A serine at the start of a helix, flanked by an aspartate and a methionine, marks this site on a carrier domain-containing protein from Alteromonadaceae. The binder is an antibody Fv. All the structures and all the shifts in binding described here come from computation, and none has been checked by experiment.

Target sequence: MEYNQQLKNVLSEILNIDTSNFMHSTKLLGELSELDSMSIVLLLIEIEKRFSLEIDIADLEAKHFETFGNLASFIKNPLTV

Starting Fv: VH: QVQLQESGPGLVAPSQSLSITCTVSGFSLTTYFVNWVRQPPGKGLEWLGMITTTGSTFYNSALKSRLSISKDNSKSQVFLKMNSLHTDDTARYYCARHDGNKIDYWGQGTTVTVSS VL: DIVLTQSPASLSASVGETVTITCRASGNTMDFIAWYQQKQGKSPQLLVYYANKLADGVPSRFSGSGSGTQYSLKINSLQPDDFGSYYCQHNLIYSTFGGGTKLEIK

Computed backbone of the complex, before any changes:
């Protein structure tokens, strides 16, 4: 299954929004009011489950949630430092 | 209409366990997170942990080995358990609702004194 | 864990003055910073969330600002009801409170 489509599905389910038109430039944090501290917790739990990842919370930065493309890139290549 | 109310034992001996119940009304535990916070007499606020809508839990790293948070959605109750009590655990214990970006409603708190 | 350093620890001011309380984070907060007021014997009350959003019912003379690791709460034209303790909080997956600031009448 394509990573970007799978991520769109997770965002749609967790945020209860339509993500069908999301592009790599689509802005998220600060622009999308549904993305808040509560929904980020739920989103990260679901991302870890759906993509079989272990996300180190210490590696999270605001830039990772700035756009859909940034989030998709982070999921594909989580920081190790 | 949104209300949280803590109920605890009052006085507990050292080395025993603490159990506090947070009873909520006016909202569903399947829709909002609940956080636990304590405040020792004359001191600041200390976050203990929280439970998500789906039951995942997160704890203050310094206290994690002694803490357990659980809930019963059908009873509208959230439970805090702390083992191996010390006198330093004497505090007012609060539960609070997490809605979006905000922790907006707090219980009035329950005082727990740990003393022999 | 993120550590929040709140300053000053205590502050004396007169009614009508403007005060600023600061909160410095040891790491990236993603601006998930809240401010609370706590009057003696009472539960904390939310003032500001997401660094600069005013909670419902909070007077506009309160304002939050900052980004990155530096945050401030400003109280314009202090009223008698504003004296008490103030806390900043980082709240994302894990949460931390600052050490508090006691605001006293001069």

Binder residues carry HC for the heavy chain or LC for the light chain, and unprefixed residues belong to the target. Numbering runs sequentially along each chain and follows no antibody scheme. The serine is S37, between D36 and M38, and its helix continues through I40, V41, L42 and I45. Nearby lie I57 and the stretch from L60 to F65. Each round is compared with the reference, the best design so far.

Round 1 tries LC F32→E in CDR-L1, and the design ranks far lower. The phenylalanine lies against D36, S37 and I40, whereas the glutamate variant cannot be placed on the target with confidence. A carboxylate probably makes a poor cover for I40 and may also be repelled by D36.

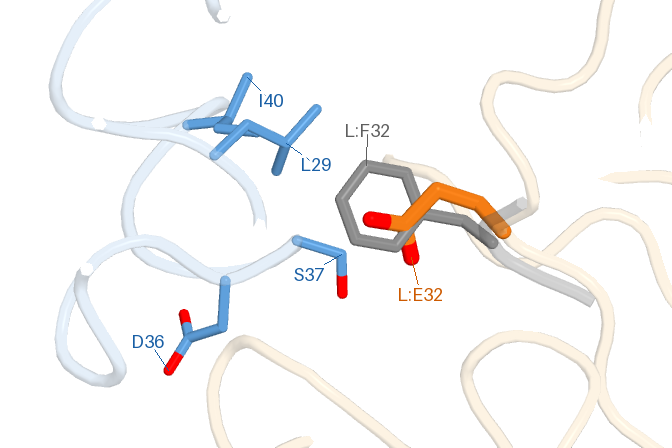
LC F32→E near D36, S37 and I40, with the variant laid onto the earlier pose, the old side chain gray, the new one orange and target residues blue. Dashes in these pictures mark polar contacts in a single prediction; some don't hold up in repeat predictions, and the text doesn't count them.

With HC G100→N/LC Y94→Q in round 2, computed binding stays about level. HC G100, in CDR-H3, hydrogen bonds to S37 and M38 through its backbone, so asparagine can keep those bonds while adding contact with D36. In CDR-L3, the glutamine loses the tyrosine's hold on I57. The mutations may offset each other, or both may matter little.

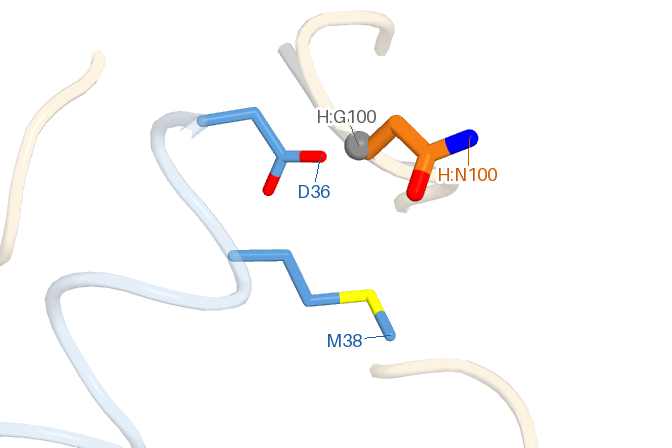
HC G100→N beside D36 and M38.

Round 3 brings HC S56→D in CDR-H2, which is predicted to boost binding. Serine only grazes I45, while aspartate rests against it. Since isoleucine offers a charge nothing to pair with, the gain plausibly comes from the larger side chain's reach. This design becomes the reference.

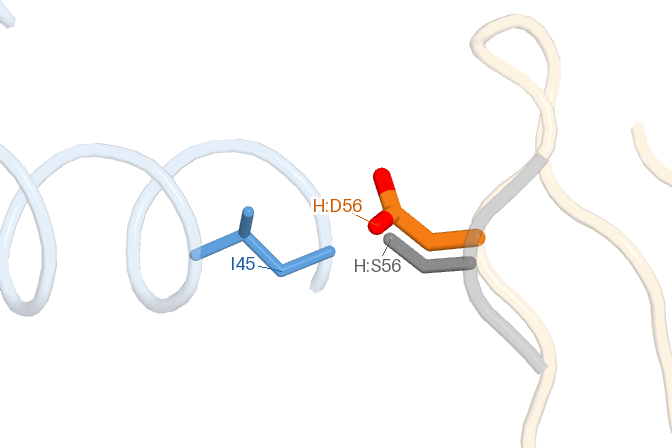
HC S56→D next to I45.

LC M30→Y, in round 4, ranks worse. The methionine of CDR-L1 settles against E61, A62 and F65. Tyrosine keeps A62 but trades the others for L29 and E66, and elsewhere LC F32 loses I40 and LC I93 loses I57. A flexible chain seems to fit this patch better than a rigid ring, which appears to disturb its neighbours.

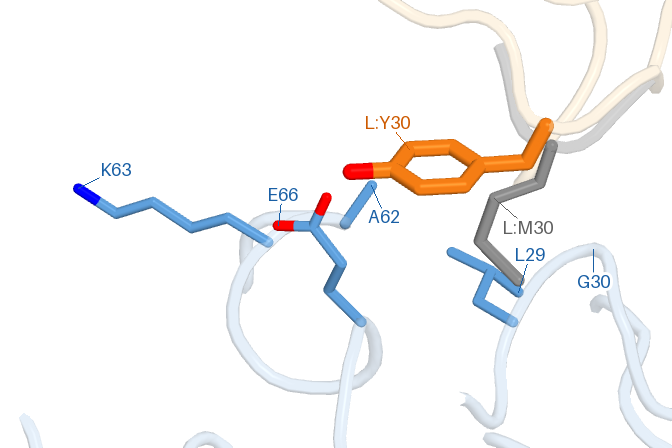
LC M30→Y near L29, A62 and E66, with the old binder laid onto the new pose.

Computed binding goes down in round 5 with HC Y32→D. Both residues only brush M38 from CDR-H1, so the direct contact explains little. The losses lie elsewhere: HC M50 and HC F58 come off V41, and HC N101 off D36. The aspartate may unsettle the surrounding loops.

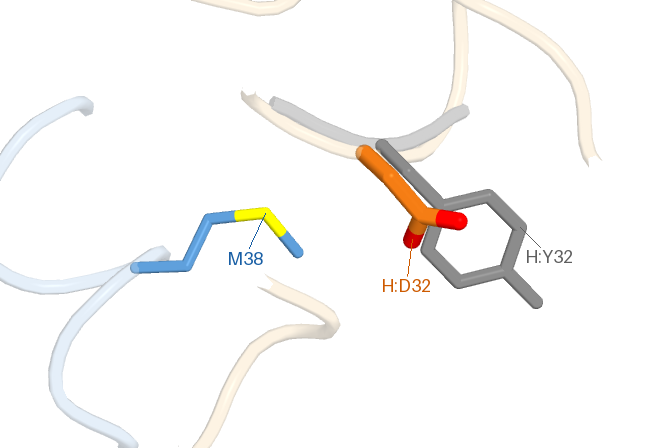
HC Y32→D near M38.

Round 6 tests the next position with HC F33→W, which is predicted to diminish binding sharply. Phenylalanine covers M38, V41 and L42, a hydrophobic patch on the helix. With tryptophan, no reliable complex emerges. The chemistry is similar, so the likely trouble is a double ring too large for the space.

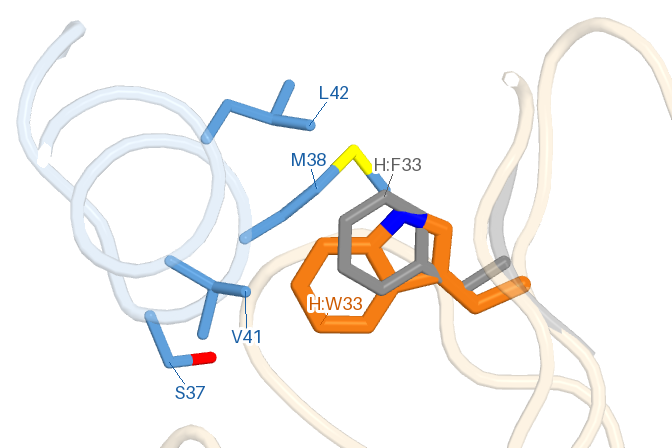
HC F33→W among S37, M38, V41 and L42.

The pair HC H98→V/LC F32→Y ranks lower in round 7. In CDR-H3, valine keeps the histidine's contact with M38 but cannot make its hydrogen bond to S37. HC G100 also loses its bond to that serine, although the backbone of LC N91 gains one. The tyrosine touches D36, S37 and I40 just as phenylalanine does. The contacts cast suspicion on the valine, but this round alone cannot separate the mutations.

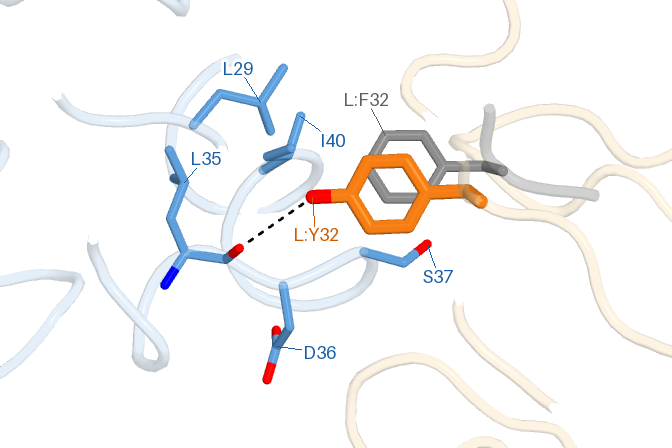
LC F32→Y with D36, S37 and I40.

In round 8, HC F58→N sends computed binding far down. This CDR-H2 ring lies across V41 and I45, whereas asparagine hardly reaches I45 and leaves V41. HC M50 loses V41 too, and HC N101 parts from D36 and S37. A new salt bridge between HC D56 and K49 does not make up the difference, which suggests that covering the hydrophobic helix face is worth more than a charge pair at its edge.

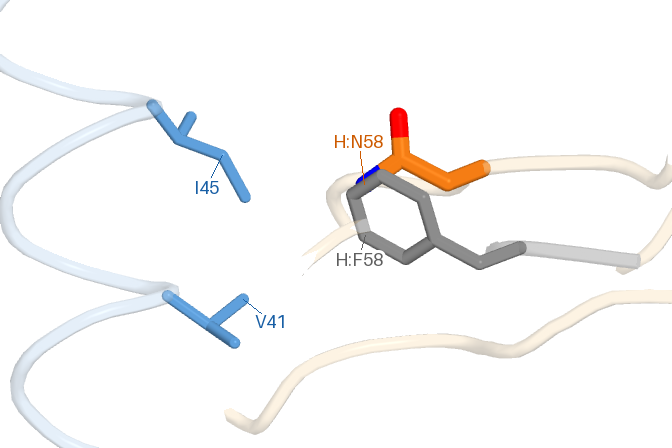
HC F58→N beside V41 and I45.

Round 9 combines HC F33→T/HC D56→W and ranks much worse. Threonine retains M38 but gives up V41 and L42, the tryptophan touches I45 as aspartate did, and the Fv shifts on the target. The uncovered patch is a likely cause, though the bulky tryptophan could share the blame.

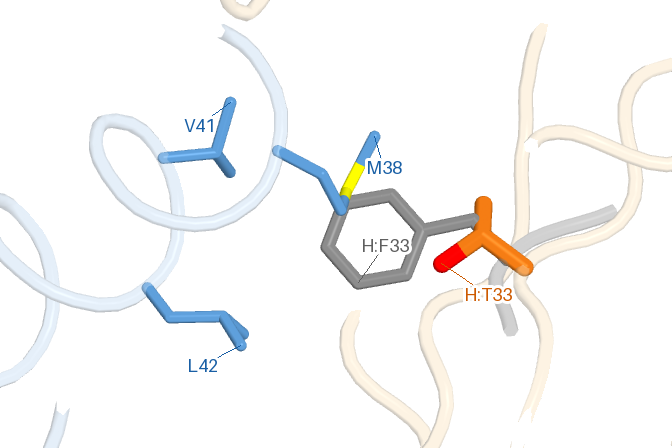
HC F33→T facing M38, V41 and L42.

LC N28→S leaves the ranking essentially unchanged in round 10. The CDR-L1 asparagine hydrogen bonds to the backbone of L60, while serine merely skims L60, E61 and A62. Elsewhere, LC Y94 gains contact with I57. A hydrogen bond at the rim may be worth little because water can replace it.

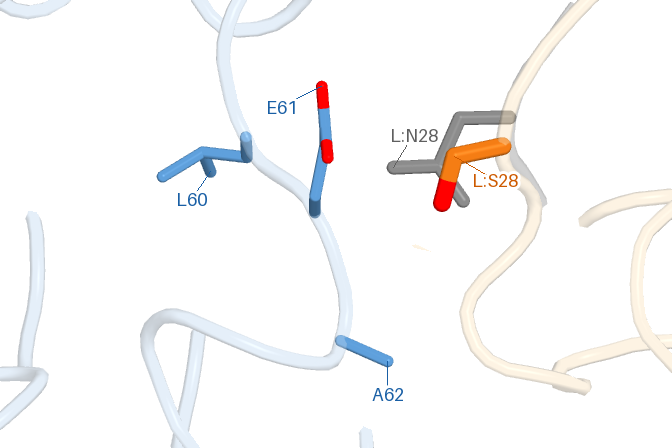
LC N28→S near L60, E61 and A62.

Round 11 takes LC F32→Y by itself, and computed binding hardly moves. The ring stays on S37 and I40, although its contact with D36 lapses, as does that of HC F58 with V41. An added hydroxyl is thus tolerated. This points to HC H98→V, alone or in combination, as the source of the drop in round 7.

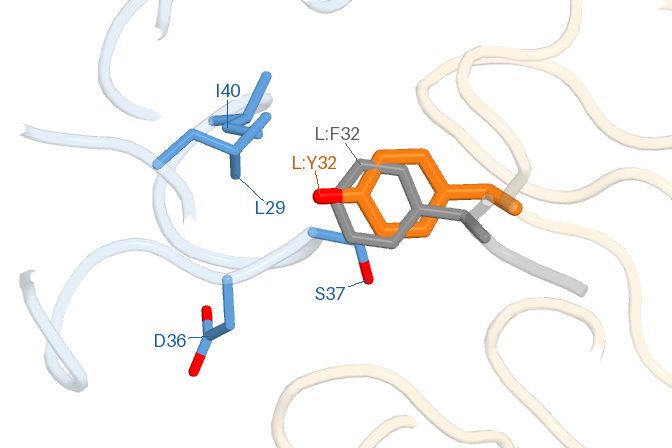
LC F32→Y beside D36, S37 and I40.

HC T53→R/LC F32→I, in round 12, is predicted to diminish binding greatly. The CDR-H2 threonine lies just within reach of L42, and the phenylalanine covers D36, S37 and I40. The variant yields no trustworthy pose to compare. A long, charged arginine near L42 could be responsible, as could a branched chain replacing the flat ring.

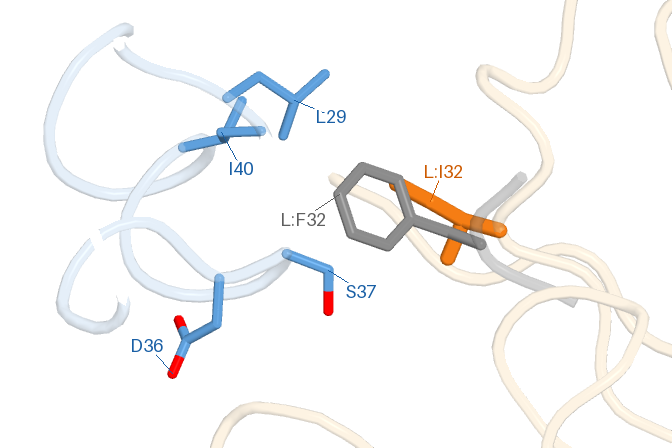
LC F32→I near D36, S37 and I40.

Round 13 makes LC I93→G in CDR-L3, and the design ranks higher. Isoleucine presses on V41 and I57, which glycine scarcely touches. Its neighbours take over: LC L92 and LC Y94 now meet I57, and the backbone of LC N91 hydrogen bonds to S37. Meanwhile HC H98 and HC G100 lose their bonds to S37, and HC M50 leaves V41. Removing the side chain may let the loop settle more comfortably. The histidine's bond is evidently dispensable here, so its loss may not be the whole story of round 7. The glycine joins HC D56 in the new reference.

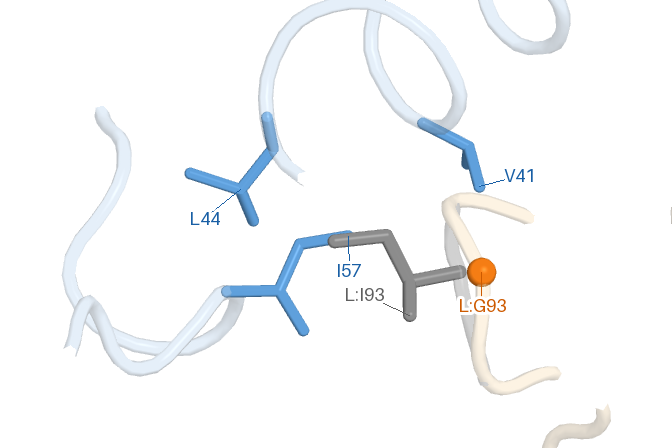
LC I93→G near V41, L44 and I57.

The reversal HC D56→S ranks worse in round 14. The firm contact with I45 fades to a graze again. This mirrors round 3 and indicates that the advantage of aspartate over serine survives the change in CDR-L3.

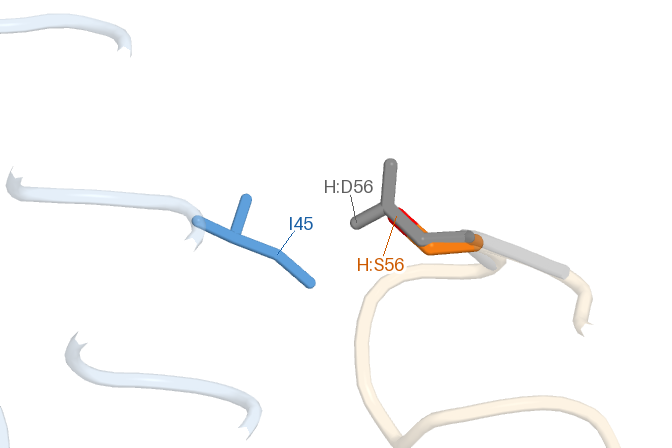
HC D56→S next to I45.

Computed binding goes up in round 15 with HC Y32→L/HC N101→D. The tyrosine has no consistent target contact in the reference, whereas leucine lies against M38, a natural hydrophobic partner. In CDR-H3, aspartate keeps the asparagine's contact with D36 and its hydrogen bond to the S37 backbone, but brings a negative charge close to that of D36. The leucine may outweigh this repulsion, or the carboxylate may suit the backbone NH groups exposed at the start of a helix. Neither mutation is tested alone, and both pass into the reference.

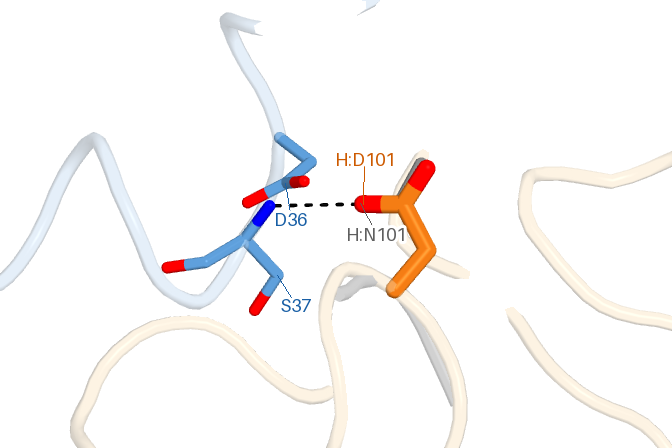
HC N101→D beside D36 and S37.

Round 16 tries HC D56→N/LC N91→A and ranks about the same. Asparagine meets I45 as aspartate does, consistent with size mattering more than charge there. The alanine in CDR-L3 loses the backbone bond to S37, while HC H98, HC G100 and HC D101 gain bonds to that residue. The serine seems able to swap partners at little cost, and the reference stands.

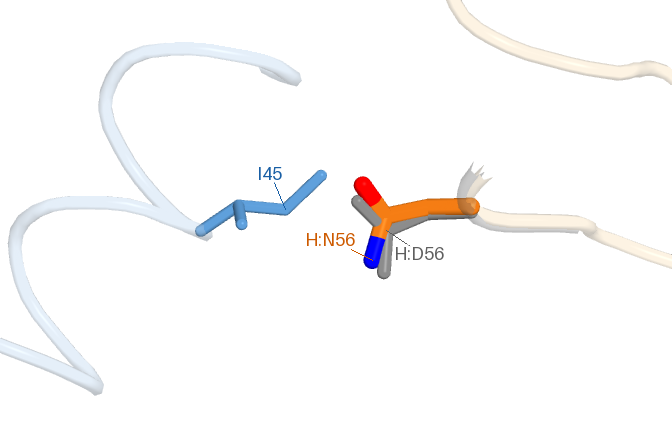
HC D56→N next to I45.

The best design is therefore the one from round 15, carrying HC Y32→L/HC S56→D/HC N101→D/LC I93→G. It ranks far higher than the starting Fv, and its interface is predicted with confidence.

Final Fv: VH: QVQLQESGPGLVAPSQSLSITCTVSGFSLTTLFVNWVRQPPGKGLEWLGMITTTGDTFYNSALKSRLSISKDNSKSQVFLKMNSLHTDDTARYYCARHDGDKIDYWGQGTTVTVSS VL: DIVLTQSPASLSASVGETVTITCRASGNTMDFIAWYQQKQGKSPQLLVYYANKLADGVPSRFSGSGSGTQYSLKINSLQPDDFGSYYCQHNLGYSTFGGGTKLEIK

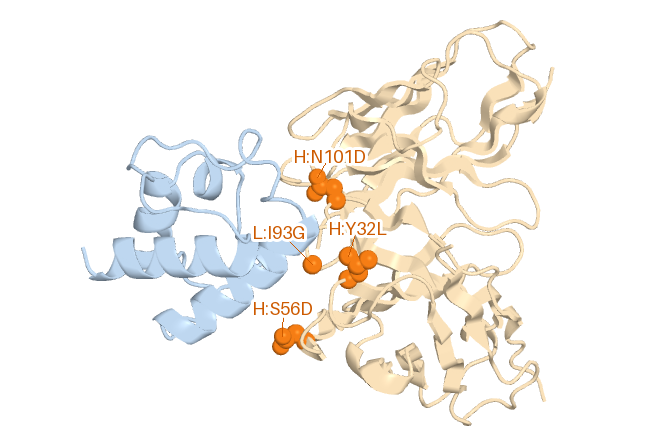
The whole final complex, with the target pale blue, the binder pale orange and the side chains that differ from the start shown as orange spheres.

The predictions favor a binder that covers the target's hydrophobic helix face with well-fitted side chains. That means phenylalanine at HC 33 over M38, V41 and L42, phenylalanine at HC 58 against V41, and phenylalanine or tyrosine at LC 32 over S37 and I40. Around this core, they favor a flexible methionine at LC 30 for A62 and F65, and aspartate or perhaps asparagine at HC 56 to reach I45. Glycine suits LC 93, with LC L92 and LC Y94 covering I57. Leucine at HC 32 and aspartate at HC 101 are favored as a pair. The backbones of S37 and M38 take hydrogen bonds from CDR-H3, while the other partners of S37 can vary.

The changes to avoid are an acid at LC 32 or HC 32, tryptophan at HC 33, a small polar residue at HC 58 and tyrosine at LC 30. Threonine at HC 33, tryptophan at HC 56, valine at HC 98, arginine at HC 53 and isoleucine at LC 32 also deserve caution, although each appears only within a lower-ranking pair.